The target is a GntR family transcriptional regulator.

Target sequence: MNTQLSIDLSSPIPPFEQIRSQLASMISIGALSPGARLSPVRALAADLGVATGTVARAYKELEAAGLVESRRRSGTVVRASSSNSTSSAAAQREVSEAIEELLLSSRRAGFGSETILALLRARLQQEKWQ

Starting minibinder sequence: SNDEGLTPEQREDKAFLREFLLKDITLLKEDFEDLYKAGKLTEKEKKEIIAELQEYAEMAEENDIPDAAALAKEVIAQIRNAN

Computed backbone of the complex, before any changes:
Amino acid sequence: MNTQLSIDLSSPIPPFEQIRSQLASMISIGALSPGARLSPVRALAADLGVATGTVARAYKELEAAGLVESRRRSGTVVRASSSNSTSSAAAQREVSEAIEELLLSSRRAGFGSETILALLRARLQQEKWQ
Amino acid sequence: SNDEGLTPEQREDKAFLREFLLKDITLLKEDFEDLYKAGKLTEKEKKEIIAELQEYAEMAEENDIPDAAALAKEVIAQIRNAN
């Protein structure tokens, strides 16, 4: 798995939580499917410029949340979860489709990725989204 | 303890790394034992399991986790001595 994670070392959010939340989001929207292998801890730590313990902590918290599991010789893999219910899958698909529409509209408007992120962040703050 | 120079965040991250390493090393040991008992432990599989255990030993040493390093090295020795 070569995932495009981003870490902001100046953020008040600890790096392990940034890793955890981004991976959890990817699992939630189906970008990482059940059975997908996460990067080895040392490789991801090197890619992100963080300590190996930082990545290990993120993986352990994903495991505690039931999103991943350790497997023999496969490392850490995305679990098939009880949230594979039809309603959960349908909701996830609906969100994915909305994101694709946002990206298509943004491309037509000439928005780069930073503009898209800034607009979303501002909108969420205005609506006091959790 | 070797933890005296660590921030609370670093100490927690080290504790999580230790648990991660011990679990993964144990899983590799079990895989080796199952393959060995079944007579299915090839030289290729020995090399692959040892390489992964060496990675874990290095991670443990770099992070001053001596019990995980010792366990990884012990399992490596067991595999090298298997038939």

Every structure and outcome here comes from computational prediction, and none from an assay.

## Candidate 1: position 9

Replacing E with D at position 9, in the binder's first helix, is predicted to be tolerated. E9 only grazes target P14, F16 and R57, and the shorter D9 keeps just a glancing contact with R57, so little appears to be at stake. The starting sequence remains the best design so far.

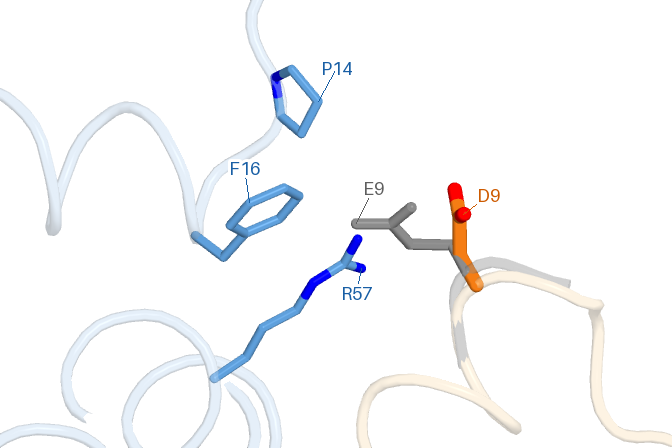
E to D at position 9 near target P14, F16 and R57, with the old side chain gray, the new one orange and target residues blue. Each close-up shows one of several predicted models, with close polar atoms joined by dashes; some don't hold up in repeat predictions, and the text doesn't count them.

## Candidate 2: positions 48 and 59

Two replacements in the second helix, E to W at position 48 and M to T at position 59, leave the ranking about the same. W48 rests against target R73 in place of a salt bridge, while T59 gives up most of the methionine's packing against target V41, R42 and T52. Binder I49 and N63 also lose contacts. These losses do not explain the unchanged outcome, and neither replacement is kept.

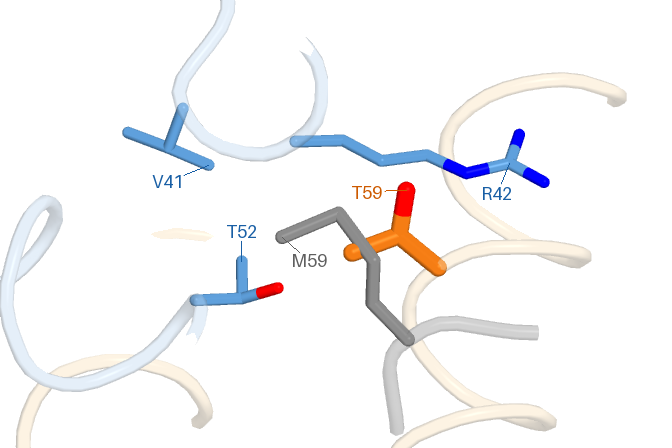
M to T at position 59, with target V41, R42 and T52.

## Candidate 3: position 16

With F to E at position 16, in the first helix, the modelled interaction holds steady. E16 still lies against target R57 and K60 and adds a salt bridge to K60, but binder E12 and D13 lose their bridges to R57. The gains and losses may cancel, and the binder retains F16.

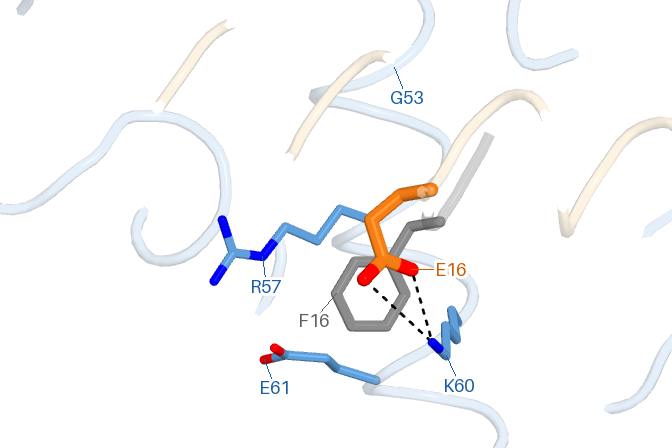
F to E at position 16, with target G53, R57, K60 and E61.

## Candidate 4: positions 31 and 62

Combining D to G at position 31 with E to A at position 62, one in each interface helix, is predicted to be neutral. G31 loses packing against target R72 and R73 and a salt bridge to R73, while A62 loses a bridge to target R42. Other binder acids still pair with these arginines, which may cushion the loss. The pair is not carried forward.

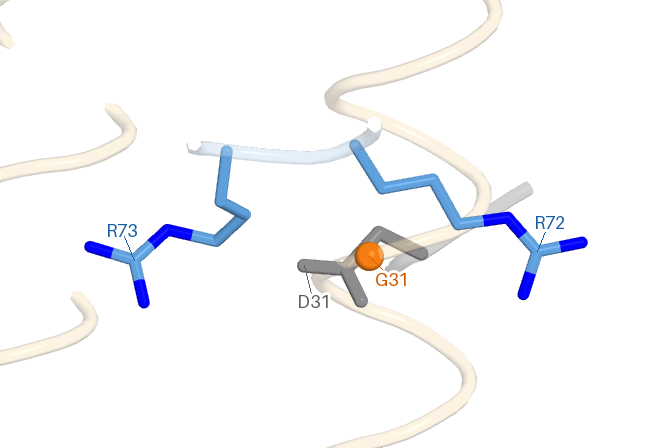
D to G at position 31, with target R72 and R73.

## Candidate 5: positions 13 and 55

The candidate carrying D to N at position 13 and E to Y at position 55 ranks worse and is set aside. In the first helix, D13 forms a hydrogen bond to target T54 and a salt bridge to R57; in the second, E55 pairs with target R42. Removing both charges may be the cause, but no reliable binding arrangement is predicted, and the two effects cannot be separated.

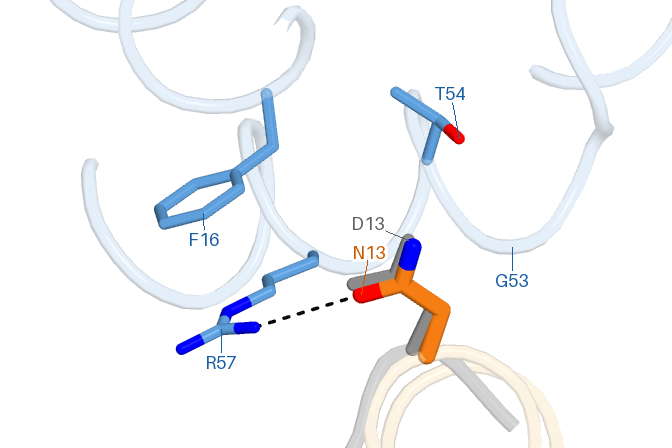
D to N at position 13, with target F16, G53, T54 and R57.

## Candidate 6: position 64

In a binder loop, D to N at position 64 makes no appreciable difference to the ranking. Neither side chain contacts the target consistently, which probably explains why the charge matters little. D64 stays.

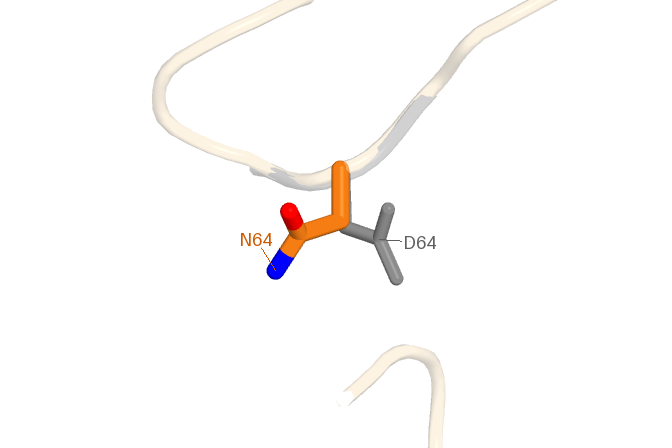
D to N at position 64, with no target residue near enough to be drawn.

## Candidate 7: position 34

The replacement D to Y at position 34, in the first helix, is predicted to be damaging. D34 forms a salt bridge with R72 in a target loop, a pairing that neutral tyrosine cannot supply. Lost charge or added bulk could be responsible, although the new complex is too uncertain to interpret. D34 is retained.

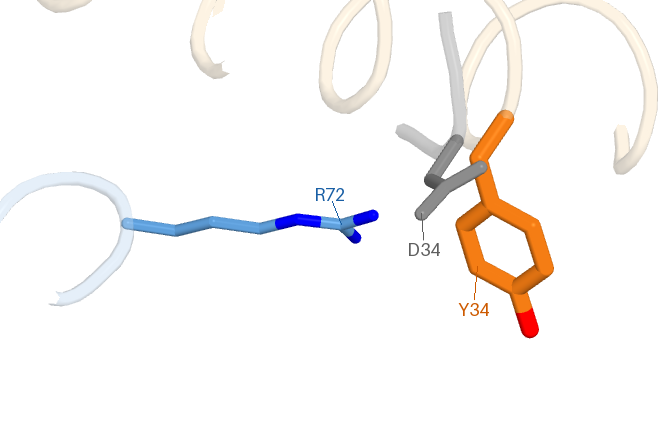
D to Y at position 34, with target R72.

## Candidate 8: position 31

One helical turn earlier, D to Y at position 31 is predicted to be tolerated. Tyrosine preserves the packing against target R72 and R73 but not the salt bridge to R73. Binder E52 gains a bridge to that arginine, perhaps compensating, while binder E30 and I49 lose contacts. The best design so far is unchanged.

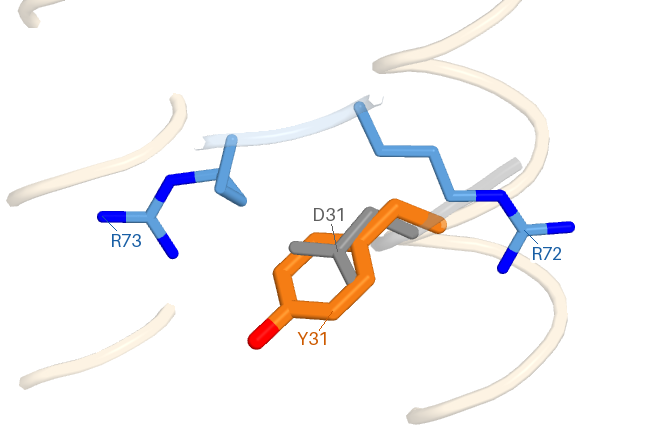
D to Y at position 31, with target R72 and R73.

## Candidate 9: position 30

The ranking hardly moves with E to D at position 30, in the first helix. The shorter acid only brushes target R72, where E30 forms a salt bridge. That bridge seems dispensable, possibly because binder D34 also engages R72. The replacement is not adopted.

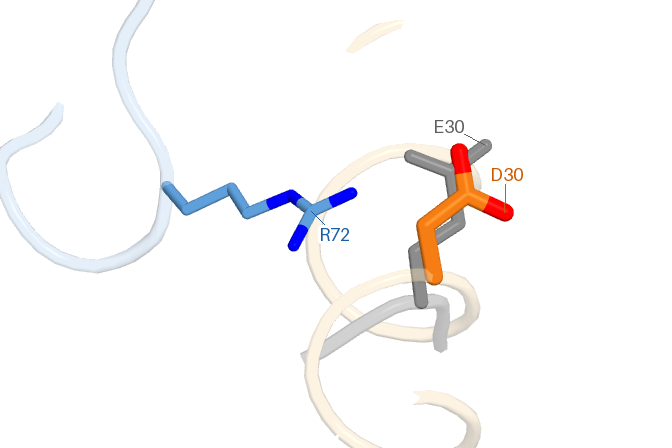
E to D at position 30, with target R72.

## Candidate 10: position 13

With D to E at position 13, in the first helix, the modelled interaction gets stronger. E13 keeps the contact with target G53 and the hydrogen bond to T54, and now also packs against T54 and R57. The extra methylene may improve the fit along this target helix enough to outweigh losing both the salt bridge to R57 and binder E12's packing there. This becomes the best design so far.

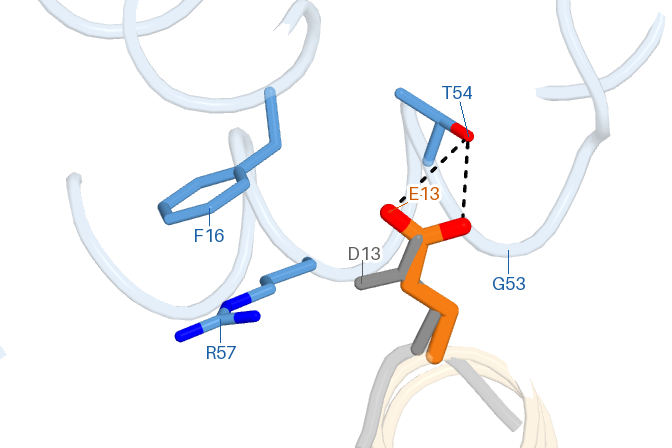
D to E at position 13, with target F16, G53, T54 and R57.

## Candidate 11: positions 20 and 27

Together, F to G at position 20 and L to K at position 27 are predicted to destabilize the complex greatly. Both lie in the first helix, where F20 covers target V41 and A56 and L27 lies against target S70 and R72. Glycine removes a nonpolar ring and may loosen the helix, while lysine brings positive charge near an arginine. Either could be responsible, and the binder can no longer be placed with confidence. Both are discarded.

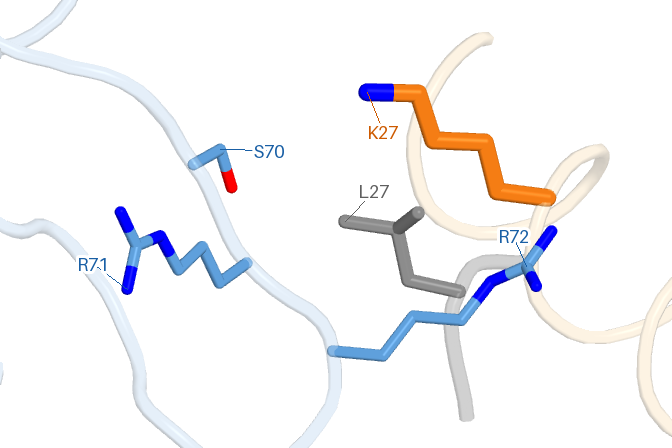
L to K at position 27, with target S70, R71 and R72.

## Candidate 12: positions 16 and 30

A binder with F to D at position 16 and E to R at position 30, both in the first helix, is predicted to bind more weakly. D16 keeps the packing against target R57 and K60 and forms salt bridges to both, whereas R30 loses the bridge to target R72. Since candidate 9 tolerates that loss, repulsion between the arginines is a plausible cause, though aspartate's poor fit to helices could also contribute. Neither replacement is kept.

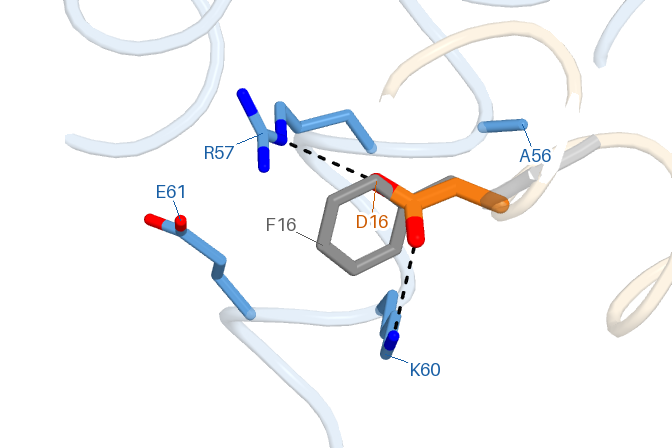
F to D at position 16, with target A56, R57, K60 and E61.

## Candidate 13: position 24

Midway along the first helix, D to F at position 24 is predicted to be advantageous. D24 scarcely reaches target S70, but F24 packs against both S70 and G75, and binder K23 gains a hydrogen bond to S70. Because glycine has no side chain, it probably leaves a surface that the ring can cover. F24 joins E13 in the best design so far.

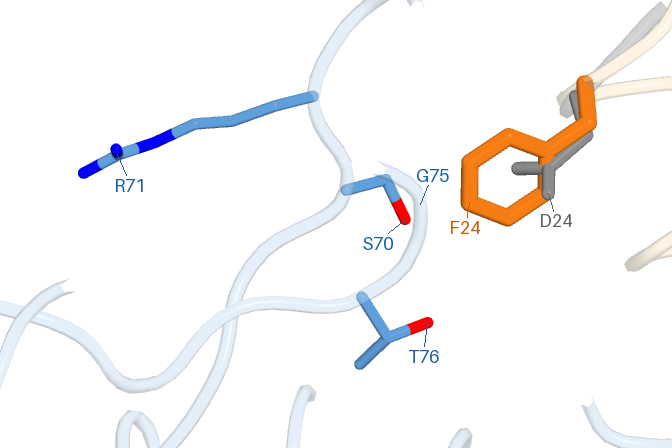
D to F at position 24, with target S70, R71, G75 and T76.

## Candidate 14: positions 16 and 45

Pairing F to A at position 16 with E to D at position 45 gives a candidate that ranks better. In the first helix, A16 sits against target A56 and R57 instead of R57 and K60. In the second, D45 turns a marginal contact with target R73 into a salt bridge. Binder E12 regains its packing against R57, while binder L17 and F20 each lose some packing. Neither replacement can be credited alone, and both enter the best design so far.

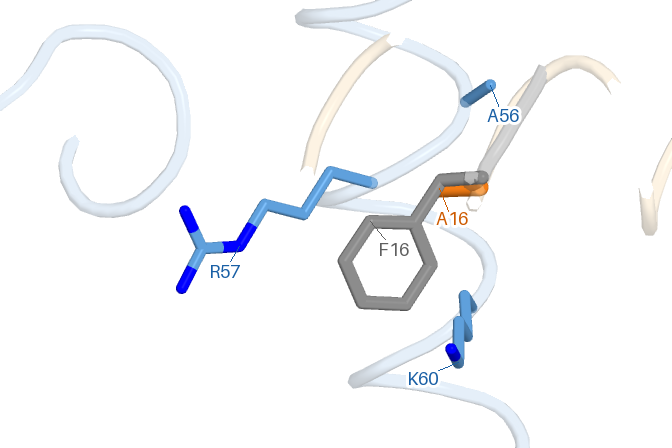
F to A at position 16, with target A56, R57 and K60.

## Candidate 15: position 49

Predicted binding is essentially unchanged by I to D at position 49, in the second helix. D49 exchanges packing against target R73 for a salt bridge, but binder D45 loses its own bridge to that residue. One acid apparently just takes over from another, and I49 stays.

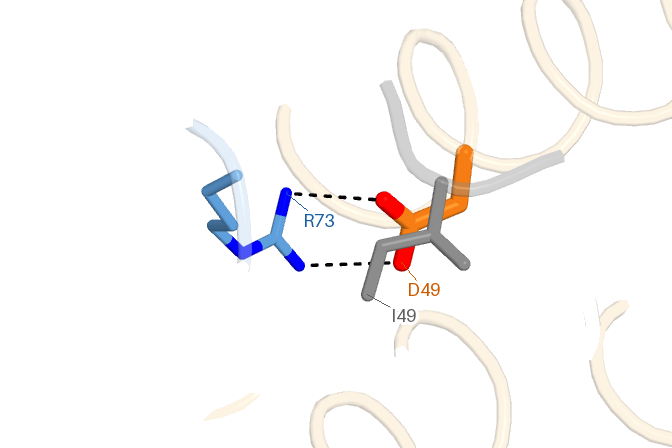
I to D at position 49, with target R73.

## Candidate 16: position 49

At the same site, I to K at position 49 is predicted to be tolerated. Lysine puts a like charge beside target R73, binder D45 loses its salt bridge, and binder L27 loses its packing against target S70. The contacts do not explain why this carries no evident cost. The replacement is not carried forward.

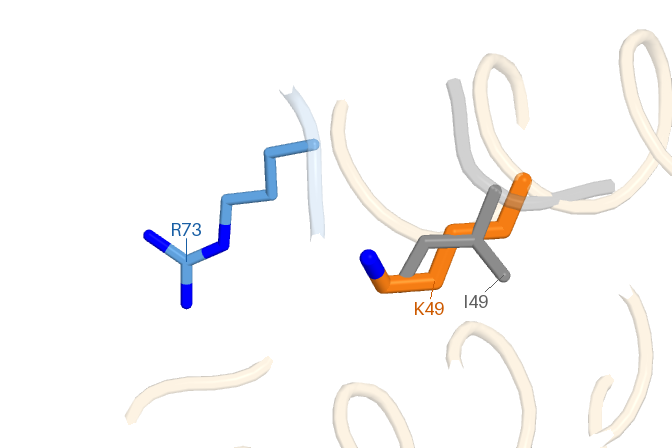
I to K at position 49, with target R73.

## Candidate 17: position 27

The candidate with L to F at position 27, in the first helix, ranks about level with the best design so far. The ring keeps leucine's contacts with target S70 and R72 and extends to R71, but binder E30 and D45 lose their salt bridges. Broader packing may offset the lost charge pairs, and L27 is retained.

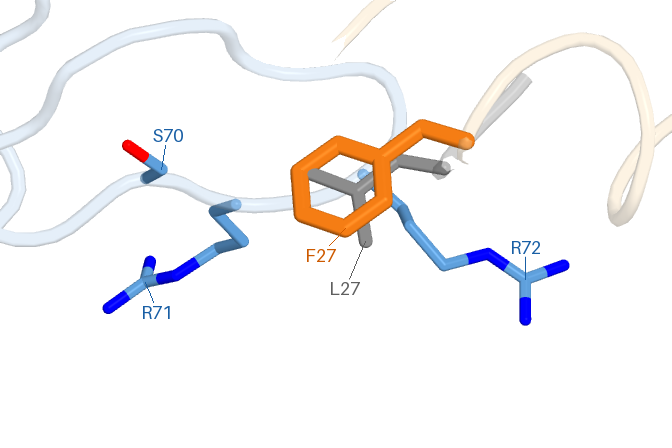
L to F at position 27, with target S70, R71 and R72.

## The resulting design and the target's preferences

Candidate 14 is the best overall and ranks far better than the start, with a confidently predicted interface. It carries D to E at position 13, F to A at position 16, D to F at position 24 and E to D at position 45.

Final sequence: SNDEGLTPEQREEKAALREFLLKFITLLKEDFEDLYKAGKLTEKDKKEIIAELQEYAEMAEENDIPDAAALAKEVIAQIRNAN

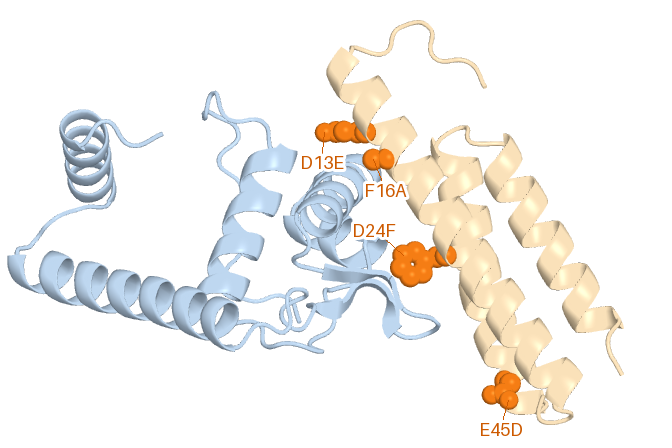
The final complex, with the target pale blue, the binder pale orange and side chains that differ from the start as orange spheres.

The predictions favor a first helix that fits closely against small target residues: glutamate at position 13 against G53 and T54, an aromatic ring at 24 against S70 and G75, and nonpolar side chains at 17, 20 and 27. Either leucine or phenylalanine serves at 27. Position 16 needs no ring, and alanine there is favored in combination with aspartate at 45.

Around this packing, the predictions favor acids facing the target's arginines. Binder D34 pairs with R72, D31 and D45 with R73, and E55, E58 and E62 with R42. Several bridges are dispensable, including those from positions 30, 31 and 62, and position 49 accepts either charge. The changes to avoid are tyrosine at 34 and three combinations whose members are not tested singly: glycine at 20 with lysine at 27, which is the most damaging, asparagine at 13 with tyrosine at 55, and aspartate at 16 with arginine at 30.